# A nanobody against endoribonuclease L-PSP

The chosen site on endoribonuclease L-PSP from Geoglobus acetivorans poses a problem of mixed chemistry. Aromatic side chains on short helices lie beside loops bearing proline, histidine and acidic residues, so a binder must cover nonpolar surface while accommodating nearby charges.

Target sequence: MKRINSEDVPKAGPYSHAVEAGKLIFLSGQIPPDDVKNAEFEEKVEKTLKNVGKILASAGADFSQVVKVTVYLRDVSKFGRFNEIYRQYFPHEPARSVVEVSALPKDAELMIEVIALKED

Starting nanobody: QVQLAESGGGLVQAGGSLRLSCAASGRTVDFYIMGWFRQAPGKERDFVAGIVIKVDFTYYADSVKGRFTITRDNYKNTLYLQMDSLKPEDTAVYYCKGHFVEPLTREVYNVWGQGTLVTVSS

The two are predicted to dock like this:
């Protein structure tokens, strides 16, 4: 088991940004960074996905290697707006679950969690 | 068939610069992710830099941040890697990679270039 942490993504707790186990890379759920706390929903989604990308890069991977995405939304009525951003990063259509939740850490509007395959 | 071809490699002194190019040819496809990888002798192929095409988002391996810049010329359909402040440990064969989705079948493909050698002397 290999622990991976990006210097470019905040870490606020007892977890790794990602853990590599065999051929799989498990990323911790990412919420919008504090610098977009007051931004529009779309910008929060974009910045969250960019942080996922930075963690993937630290693991030697890119978005094309993502095989599962789990999305937690405070408000599932925003699912369509979420998809408009999401499709630009995941046109290869990995497996996905989207759920509405009553709360997320730091009162976040969304959280994105991914599982990726190692290259090859 | 779609092909990627790298160019611009060569021998350079430490502290110098090189610019690699990656040209796509053959069948036209819409890449959604492109990137650069490198492989030193006896080592695994390592990620260097990548770009998410539609949103122009670039990301880098920690070892090259601040020294390497990935860019793309949409008009020329060419991916670039500007490598500044080169070090001997940057010596490797550099590969370009692209990912696309076939529109009709929705199958995912990747394409690698043949590689270009960069040698950084001390």
């Amino acid at each position: 088991m290999k622990r991976i942490n990006s210097e470019d993504v905040p870490k606020a707790g007892p977890y790794s940004h990602a853990v590599e186990a065999g051929k799989l890379i498990f990323l911790s759920g990412q919420i919008p960074p504090d610098d977009v706390k007051n931004a529009e929903f779309e910008e929060k989604v974009e910045k969250t996905l960019k942080n996922v990308g930075k963690i993937l890069a630290s693991a030697g991977a890119d978005f094309s290697q993502v095989v599962k995405v789990t999305v937690y939304l405070r408000d599932v009525s925003k699912f369509g707006r979420f998809n408009e951003i999401y499709r630009q990063y995941f046109p290869h259509e990995p497996a996905r679950s989207v759920v509405e939740v009553s709360a997320l850490p730091k009162d976040a509007e969304l959280m994105i969690e991914v599982i990726a395959l190692k290259e090859d | 068939q779609v092909q990627l071809a790298e160019s611009g490699g060569g021998l350079v002194q430490a502290g110098g610069s090189l610019r690699l190019s990656c040209a796509a040819s053959g069948r036209t496809v819409d890449f959604y992710i492109m990137g650069w990888f490198r492989q030193a002798p006896g080592k695994e192929r390592d990620f260097v830099a990548g770009i998410v095409i539609k949103v122009d988002f670039t990301y880098y391996a920690d070892s090259v941040k601040g020294r390497f810049t990935i860019t793309r010329d949409n008009y020329k359909n060419t991916l670039y890697l500007q490598m500044d402040s080169l070090k001997p440990e940057d010596t490797a064969v550099y590969y370009c990679k692209g990912h696309f989705v076939e529109p009709l079948t929705r199958e995912v493909y990747n394409v690698w270039g043949q590689g270009t050698l960069v040698t950084v002397s001390s």

Every structure and binding outcome here is a computed prediction, with no affinity measurement behind it. Numbering runs sequentially along each chain rather than following an antibody scheme. Changed residues belong to the binder, and the partners they touch belong to the target. Each mutant is built on the running best, initially the starting nanobody, and is set aside unless it improves on it.

## The surface around target Phe63

The first mutant combines p.Val52Ala and p.Tyr59His in CDR2. Val52 rests against Phe63 and Tyr89, and Tyr59 against Ala57 and Asp62. The pair is predicted to hurt binding greatly. Ala52 holds no lasting contact and His59 keeps only Ala57, suggesting that these smaller side chains leave the surface poorly covered.

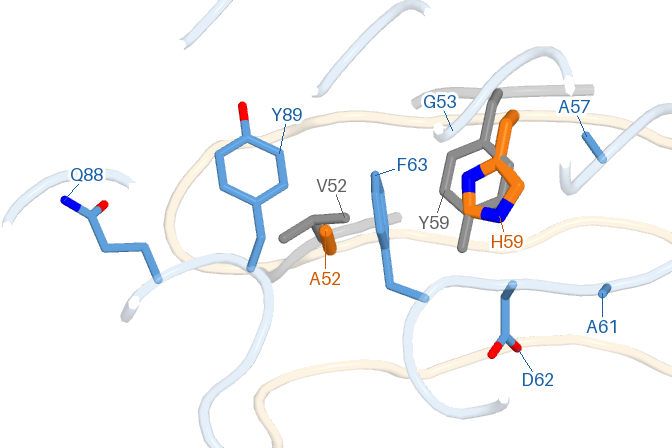
Changes p.Val52Ala and p.Tyr59His near target Ala57, Asp62, Phe63 and Tyr89, with old side chains gray, new ones orange and target residues blue. Only one of the repeated predictions is pictured each time, with dashes for its possible hydrogen bonds; the text follows the consensus of the predictions, so the two can differ.

Next come p.Ile33Phe in CDR1, where isoleucine touches Phe63 and Ser64, and p.Phe57Ile in CDR2, where the ring meets Lys50 and Phe63. Together they sharply decrease predicted affinity. No reliable pose emerges. Both positions stay hydrophobic, so shape may matter more than greasiness.

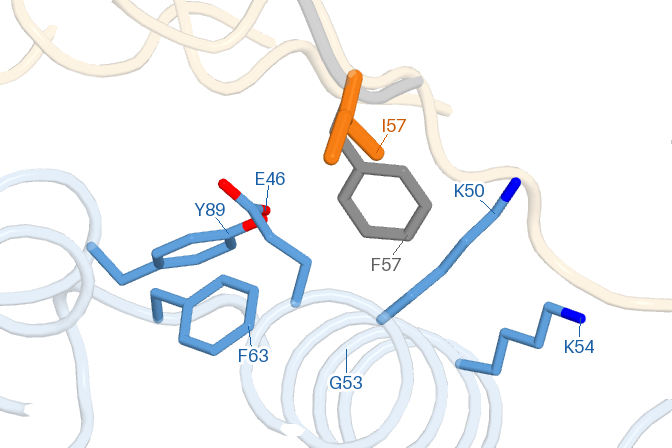
Change p.Phe57Ile near target Lys50, Phe63 and Tyr89.

In CDR3, p.His99Asp replaces a histidine hydrogen-bonded to Ser64, while p.Arg106Met replaces an arginine salt-bridged to Glu93. This mutant gives a predicted affinity loss. Asp99 still touches Ser64 but brings negative charge near Asp62, and Met106 only grazes Pro91 and Glu93. Repulsion and the missing ion pair could both contribute.

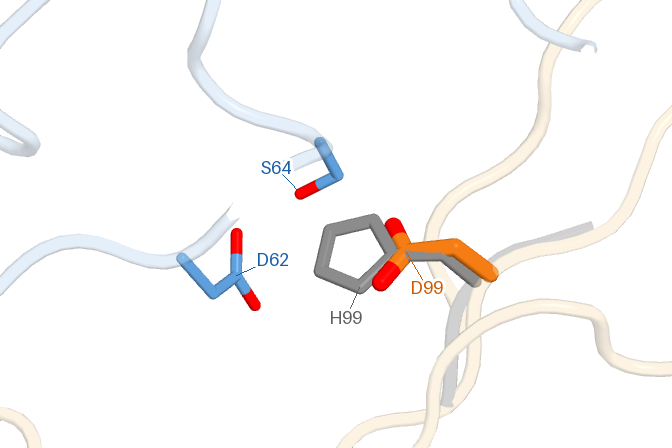
Change p.His99Asp beside target Asp62 and Ser64.

The change p.Phe31Tyr affects a CDR1 residue with no stable partner, and p.Val55Pro a CDR2 residue lying against Gln88 and Tyr89. Carrying both, the binder is predicted to bind better and becomes the running best. Tyr31 also lacks a partner, and Pro55 touches only Tyr89. The contacts do not explain the gain, though proline may stiffen the loop in a useful shape.

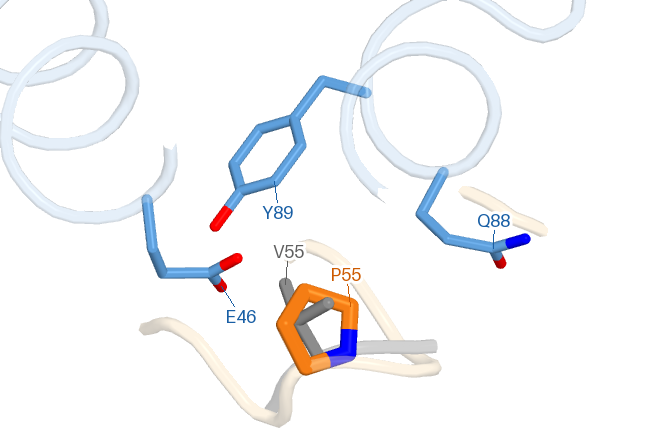
Change p.Val55Pro near target Gln88 and Tyr89.

Another mutant pairs p.Val52Met, at the contact with Phe63 and Tyr89, with p.Asn110His, where asparagine brushes Ser64 and Asp120. The computed effect is strongly unfavorable. Met52 keeps both aromatic partners, but His110 has none. Binder Phe47 loses Ala61 and Asp62, and binder Lys54 loses Gln88, despite new contacts elsewhere. The longer methionine may shift how the binder sits.

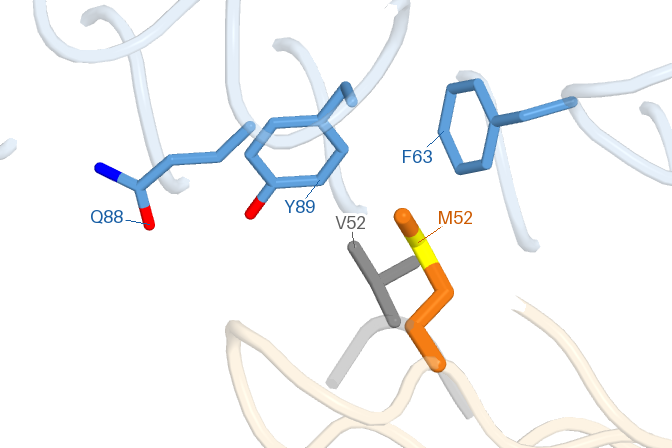
Change p.Val52Met near target Phe63 and Tyr89.

The changes p.Val52Trp and p.Tyr59Ser follow. Val52 meets Phe63 and Tyr89, while Tyr59 now spans Gly53, Ala57, Asp62 and Phe63 and hydrogen-bonds to the Phe63 backbone. The pair is expected to hurt binding severely. The model finds no dependable pose. Tryptophan may crowd the aromatics, and serine probably lacks tyrosine's reach.

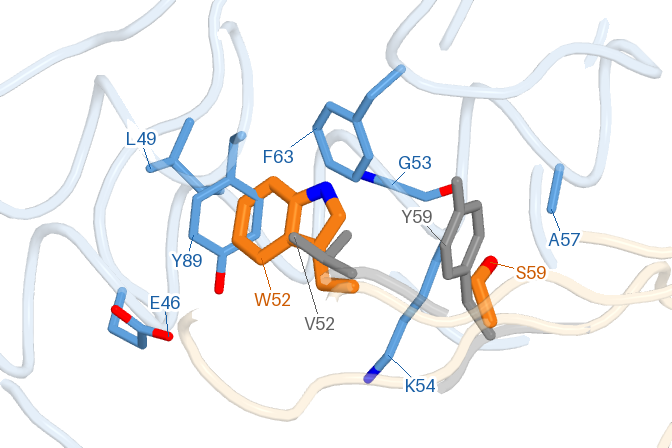
Changes p.Val52Trp and p.Tyr59Ser, laid onto the earlier design's pose, near target Gly53, Ala57, Phe63 and Tyr89.

## Target Ser64 and its neighbors

Binder Lys97 forms salt bridges with Asp62 and Asp120 and a hydrogen bond with Ser64, while Asn110 lightly touches Ser64 and Asp120. Introducing p.Lys97Ser and p.Asn110Gln greatly decreases modelled affinity. Neither new residue holds a contact, and binder Tyr59 loses Gly53 and its backbone hydrogen bond. Removing a positive charge from this acidic patch is a likely cause.

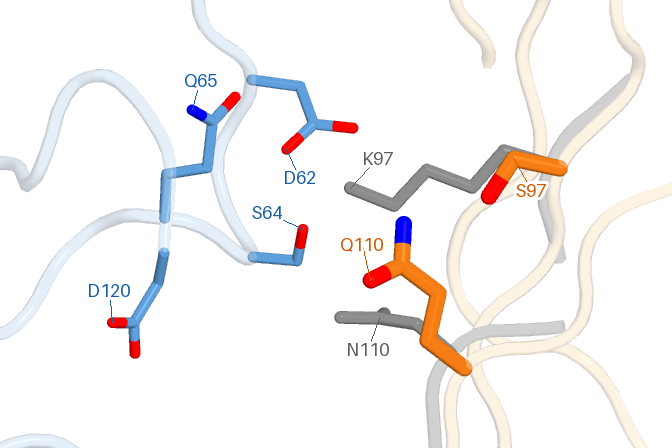
Changes p.Lys97Ser and p.Asn110Gln near target Asp62, Ser64 and Asp120.

The next changes are p.Lys54Thr, at the contact with Gln88, and p.His99Ser, at the contact with Ser64. The result is a large predicted affinity loss. Thr54 retains Gln88, but Ser99 hardly reaches Ser64. Some contacts form elsewhere, while binder Phe47 loses Ala61 and Asp62 and binder Phe57 loses Phe63. Histidine's bulk may help seat the surrounding residues.

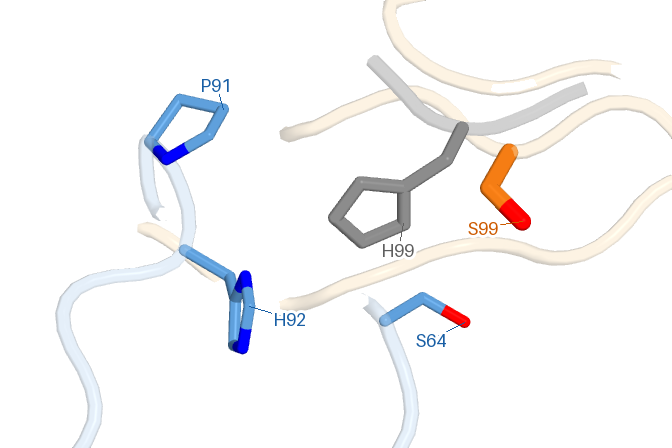
Change p.His99Ser near target Ser64, Pro91 and His92.

With p.Val52Ile and p.Val101Ile, two valines each gain one carbon: the first faces Phe63 and Tyr89, the second Pro91. This binder is predicted to bind far worse than the running best. It has no trustworthy pose, hinting that at least one position has little spare room.

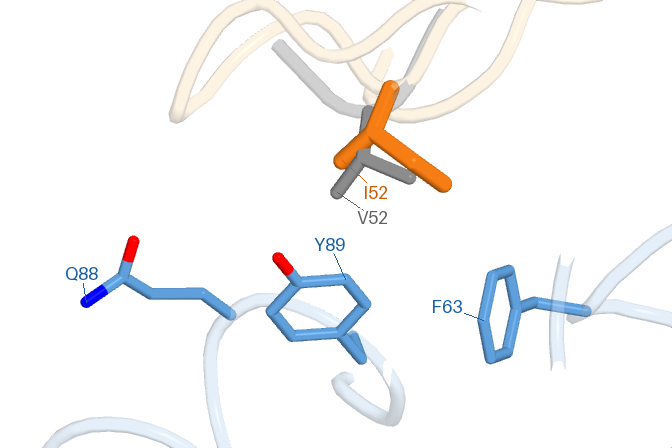
Change p.Val52Ile near target Phe63, Gln88 and Tyr89.

## The helical face and target His92

The change p.Phe57Pro removes the ring touching Lys50 and Phe63, and p.Asn110Tyr replaces the light contact with Ser64 and Asp120. The predicted effect is highly unfavorable. Pro57 meets Tyr89 instead, Tyr110 finds no partner, and binder Phe47 and Lys54 lose contacts. Proline probably cannot cover the same surface as phenylalanine and may distort the backbone.

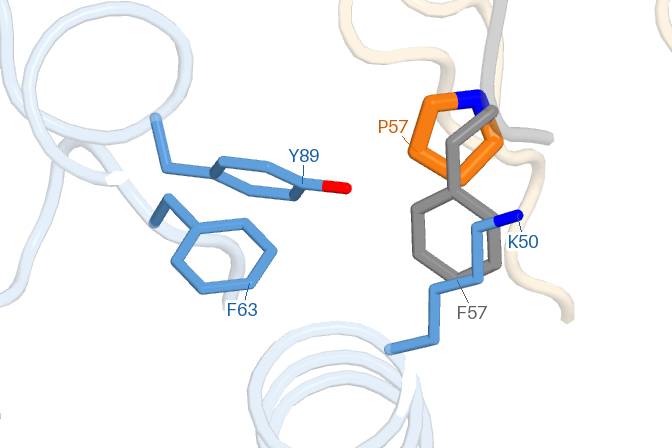
Change p.Phe57Pro near target Lys50, Phe63 and Tyr89.

Next, p.Lys54Ala alters the residue against Gln88, and p.Val108Pro the CDR3 residue against His92. These changes are predicted to help binding, and the mutant becomes the running best. Both contacts survive. Position 54 seems not to need a long, charged side chain, and proline may steady CDR3, but neither change can be credited alone.

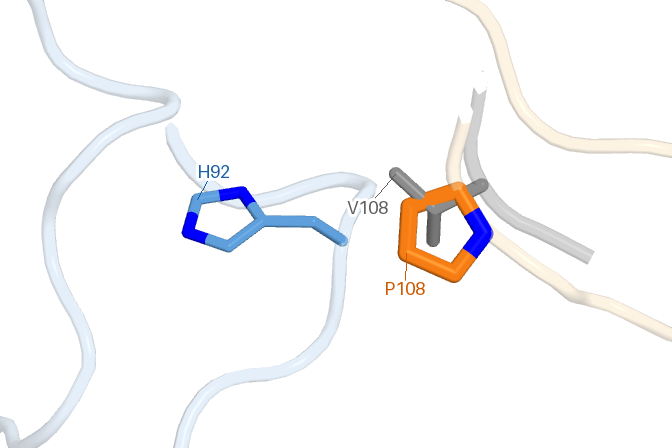
Change p.Val108Pro beside target His92.

Binder Pro55 now touches Gln88 and Tyr89, and Tyr59 still spans Gly53, Ala57, Asp62 and Phe63. Making p.Pro55Asn and p.Tyr59Ile decreases computed affinity steeply. Asn55 hydrogen-bonds to Glu46 and Tyr89, but Ile59 keeps only Gly53 and Ala57, and binder Phe57 loses Phe63. The new hydrogen bonds apparently cannot repay the lost packing and backbone bond.

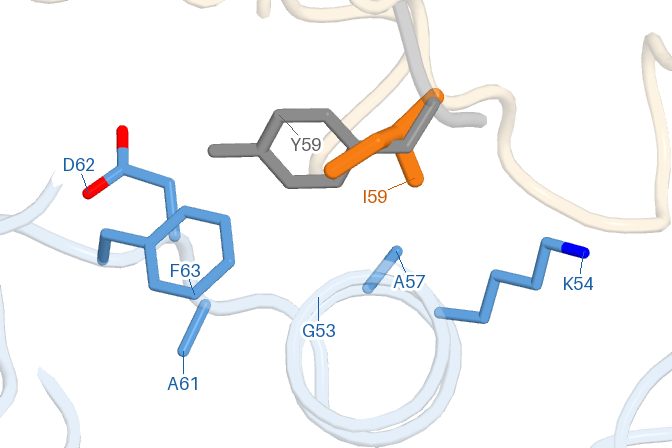
Change p.Tyr59Ile near target Gly53, Ala57, Asp62 and Phe63.

The changes p.Phe57Pro and p.Tyr59Asp replace two rings that share Phe63, the first also touching Lys50 and the second Gly53, Ala57 and Asp62. A large affinity loss is predicted. No pose can be assigned with confidence. Much nonpolar cover is presumably lost, and aspartate may be repelled by target Asp62.

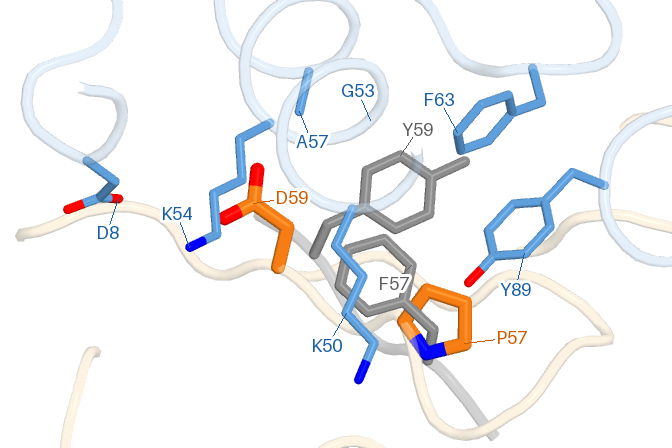
Changes p.Phe57Pro and p.Tyr59Asp near target Lys50, Gly53, Ala57 and Phe63.

## From target Phe63 to the Pro91 loop

Binder Ile33 now bridges Phe63, Ser64 and Pro91, while Tyr59 covers the stretch from Gly53 to Phe63. Carrying p.Ile33Thr and p.Tyr59Gly, the binder is expected to bind much worse than the running best. Its pose is uncertain. Threonine is smaller and more polar, and glycine has no side chain, so packing probably suffers on both sides of Phe63.

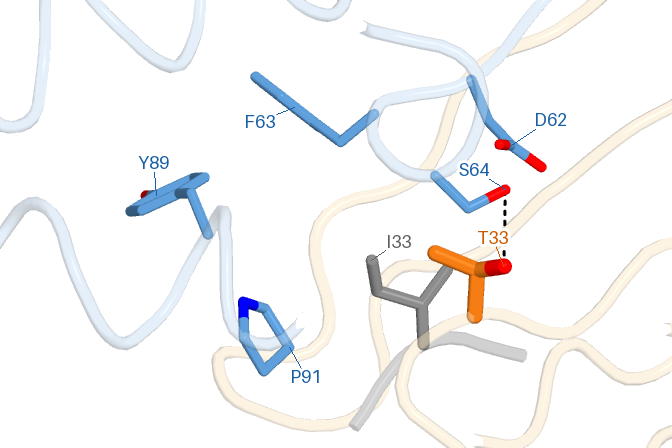
Change p.Ile33Thr near target Phe63, Ser64 and Pro91.

Two conservative changes follow: p.Ile33Leu, against Phe63, Ser64 and Pro91, and p.Lys97Arg, where lysine bonds to Asp62 and Ser64. The modelled effect is strongly unfavorable. Arg97 keeps both bonds, but Leu33 loses Pro91. Binder Glu44 also loses its salt bridge to Lys118, and binder Phe57 and Tyr59 each lose a contact. Preserving charge and hydrophobicity seems insufficient when shape changes.

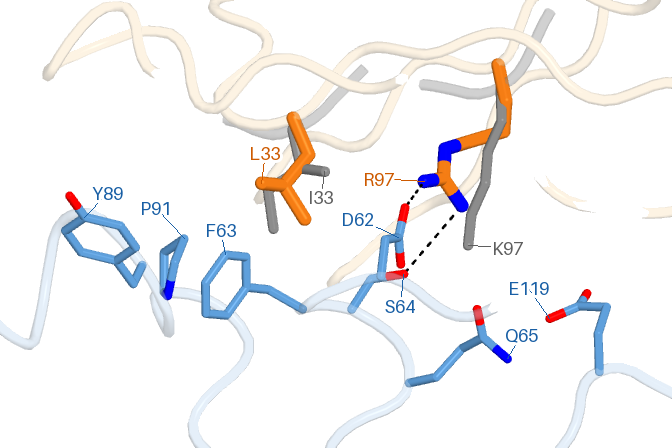
Changes p.Ile33Leu and p.Lys97Arg near target Asp62, Phe63, Ser64 and Pro91.

The change p.Phe57Ile, against Lys50 and Phe63, returns with p.Val101Tyr, against Pro91. The pair is predicted to hurt binding badly. No credible pose results. Isoleucine may be a poor substitute for a flat ring, and tyrosine may be too bulky beside Pro91.

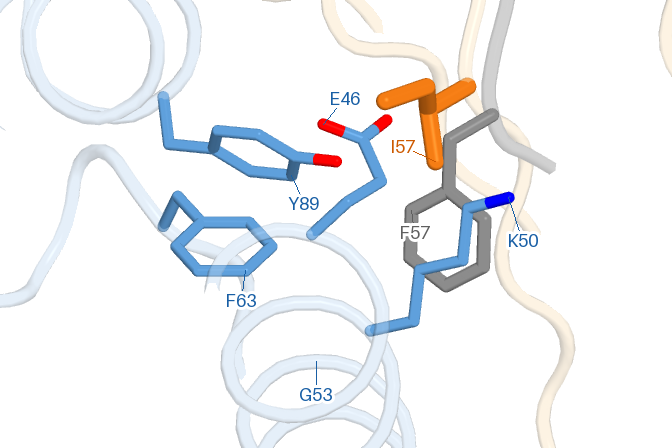
Change p.Phe57Ile near target Lys50, Gly53, Phe63 and Tyr89.

The change p.Tyr32Lys replaces a CDR1 ring resting on Pro91, and p.Phe100Trp enlarges a CDR3 residue with no lasting partner. Together they increase predicted affinity, giving a new running best. Lys32 still touches Pro91, and Trp100 remains without a partner. The contacts leave the gain unexplained, though lysine's charge may suit the acidic surroundings.

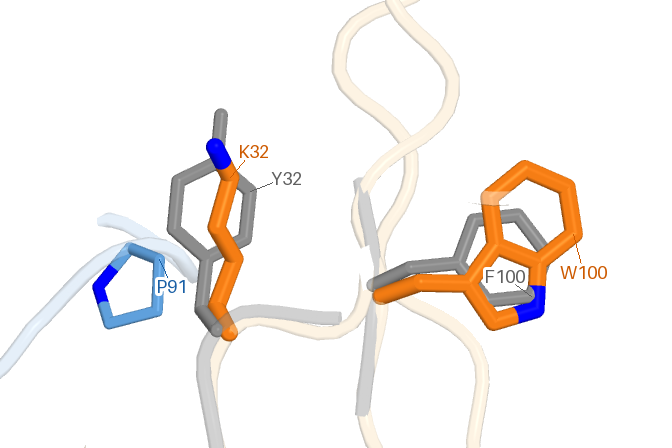
Changes p.Tyr32Lys and p.Phe100Trp near target Pro91.

## The assembled interface

That last mutant is the overall best, carrying p.Phe31Tyr, p.Tyr32Lys, p.Lys54Ala, p.Val55Pro, p.Phe100Trp and p.Val108Pro. It has a confidently modelled interface and is predicted to bind far better than the starting nanobody.

Final sequence: QVQLAESGGGLVQAGGSLRLSCAASGRTVDYKIMGWFRQAPGKERDFVAGIVIAPDFTYYADSVKGRFTITRDNYKNTLYLQMDSLKPEDTAVYYCKGHWVEPLTREPYNVWGQGTLVTVSS

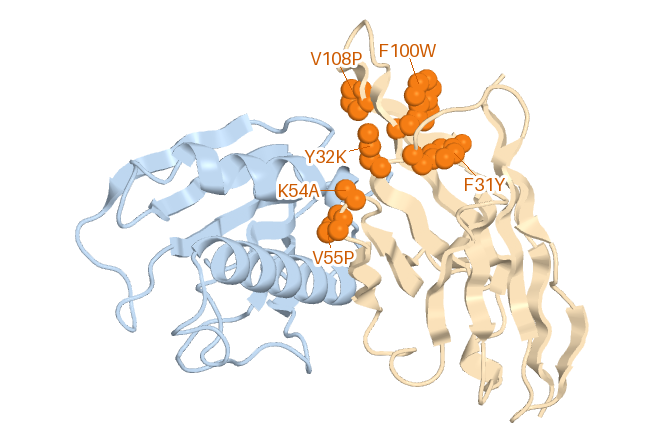
The final complex, with the target pale blue, the binder pale orange and side chains that differ from the start as orange spheres.

The predictions favor a closely fitted nonpolar cluster around target Phe63: binder Ile33 and Val52 for compact, branched packing, Phe57 for a flat ring, and Tyr59 for both a ring and a hydrogen bond to the target backbone. Binder Phe47 extends this cover over target Ala57 to Asp62, and a small Val101 sits against target Pro91.

Around that cluster, they favor complementary polar groups: binder Lys97 against target Asp62, Glu119 and Ser64, His99 against target Ser64, and Arg106 against target Glu93. Predicted gains come at the margins, in mutants that include prolines facing target Tyr89 and His92.

The models argue against resizing or reshaping the central side chains, removing the positive charges that pair with target acids, or placing an acid near target Asp62. Because every change comes paired with another, these preferences for individual positions remain inferences.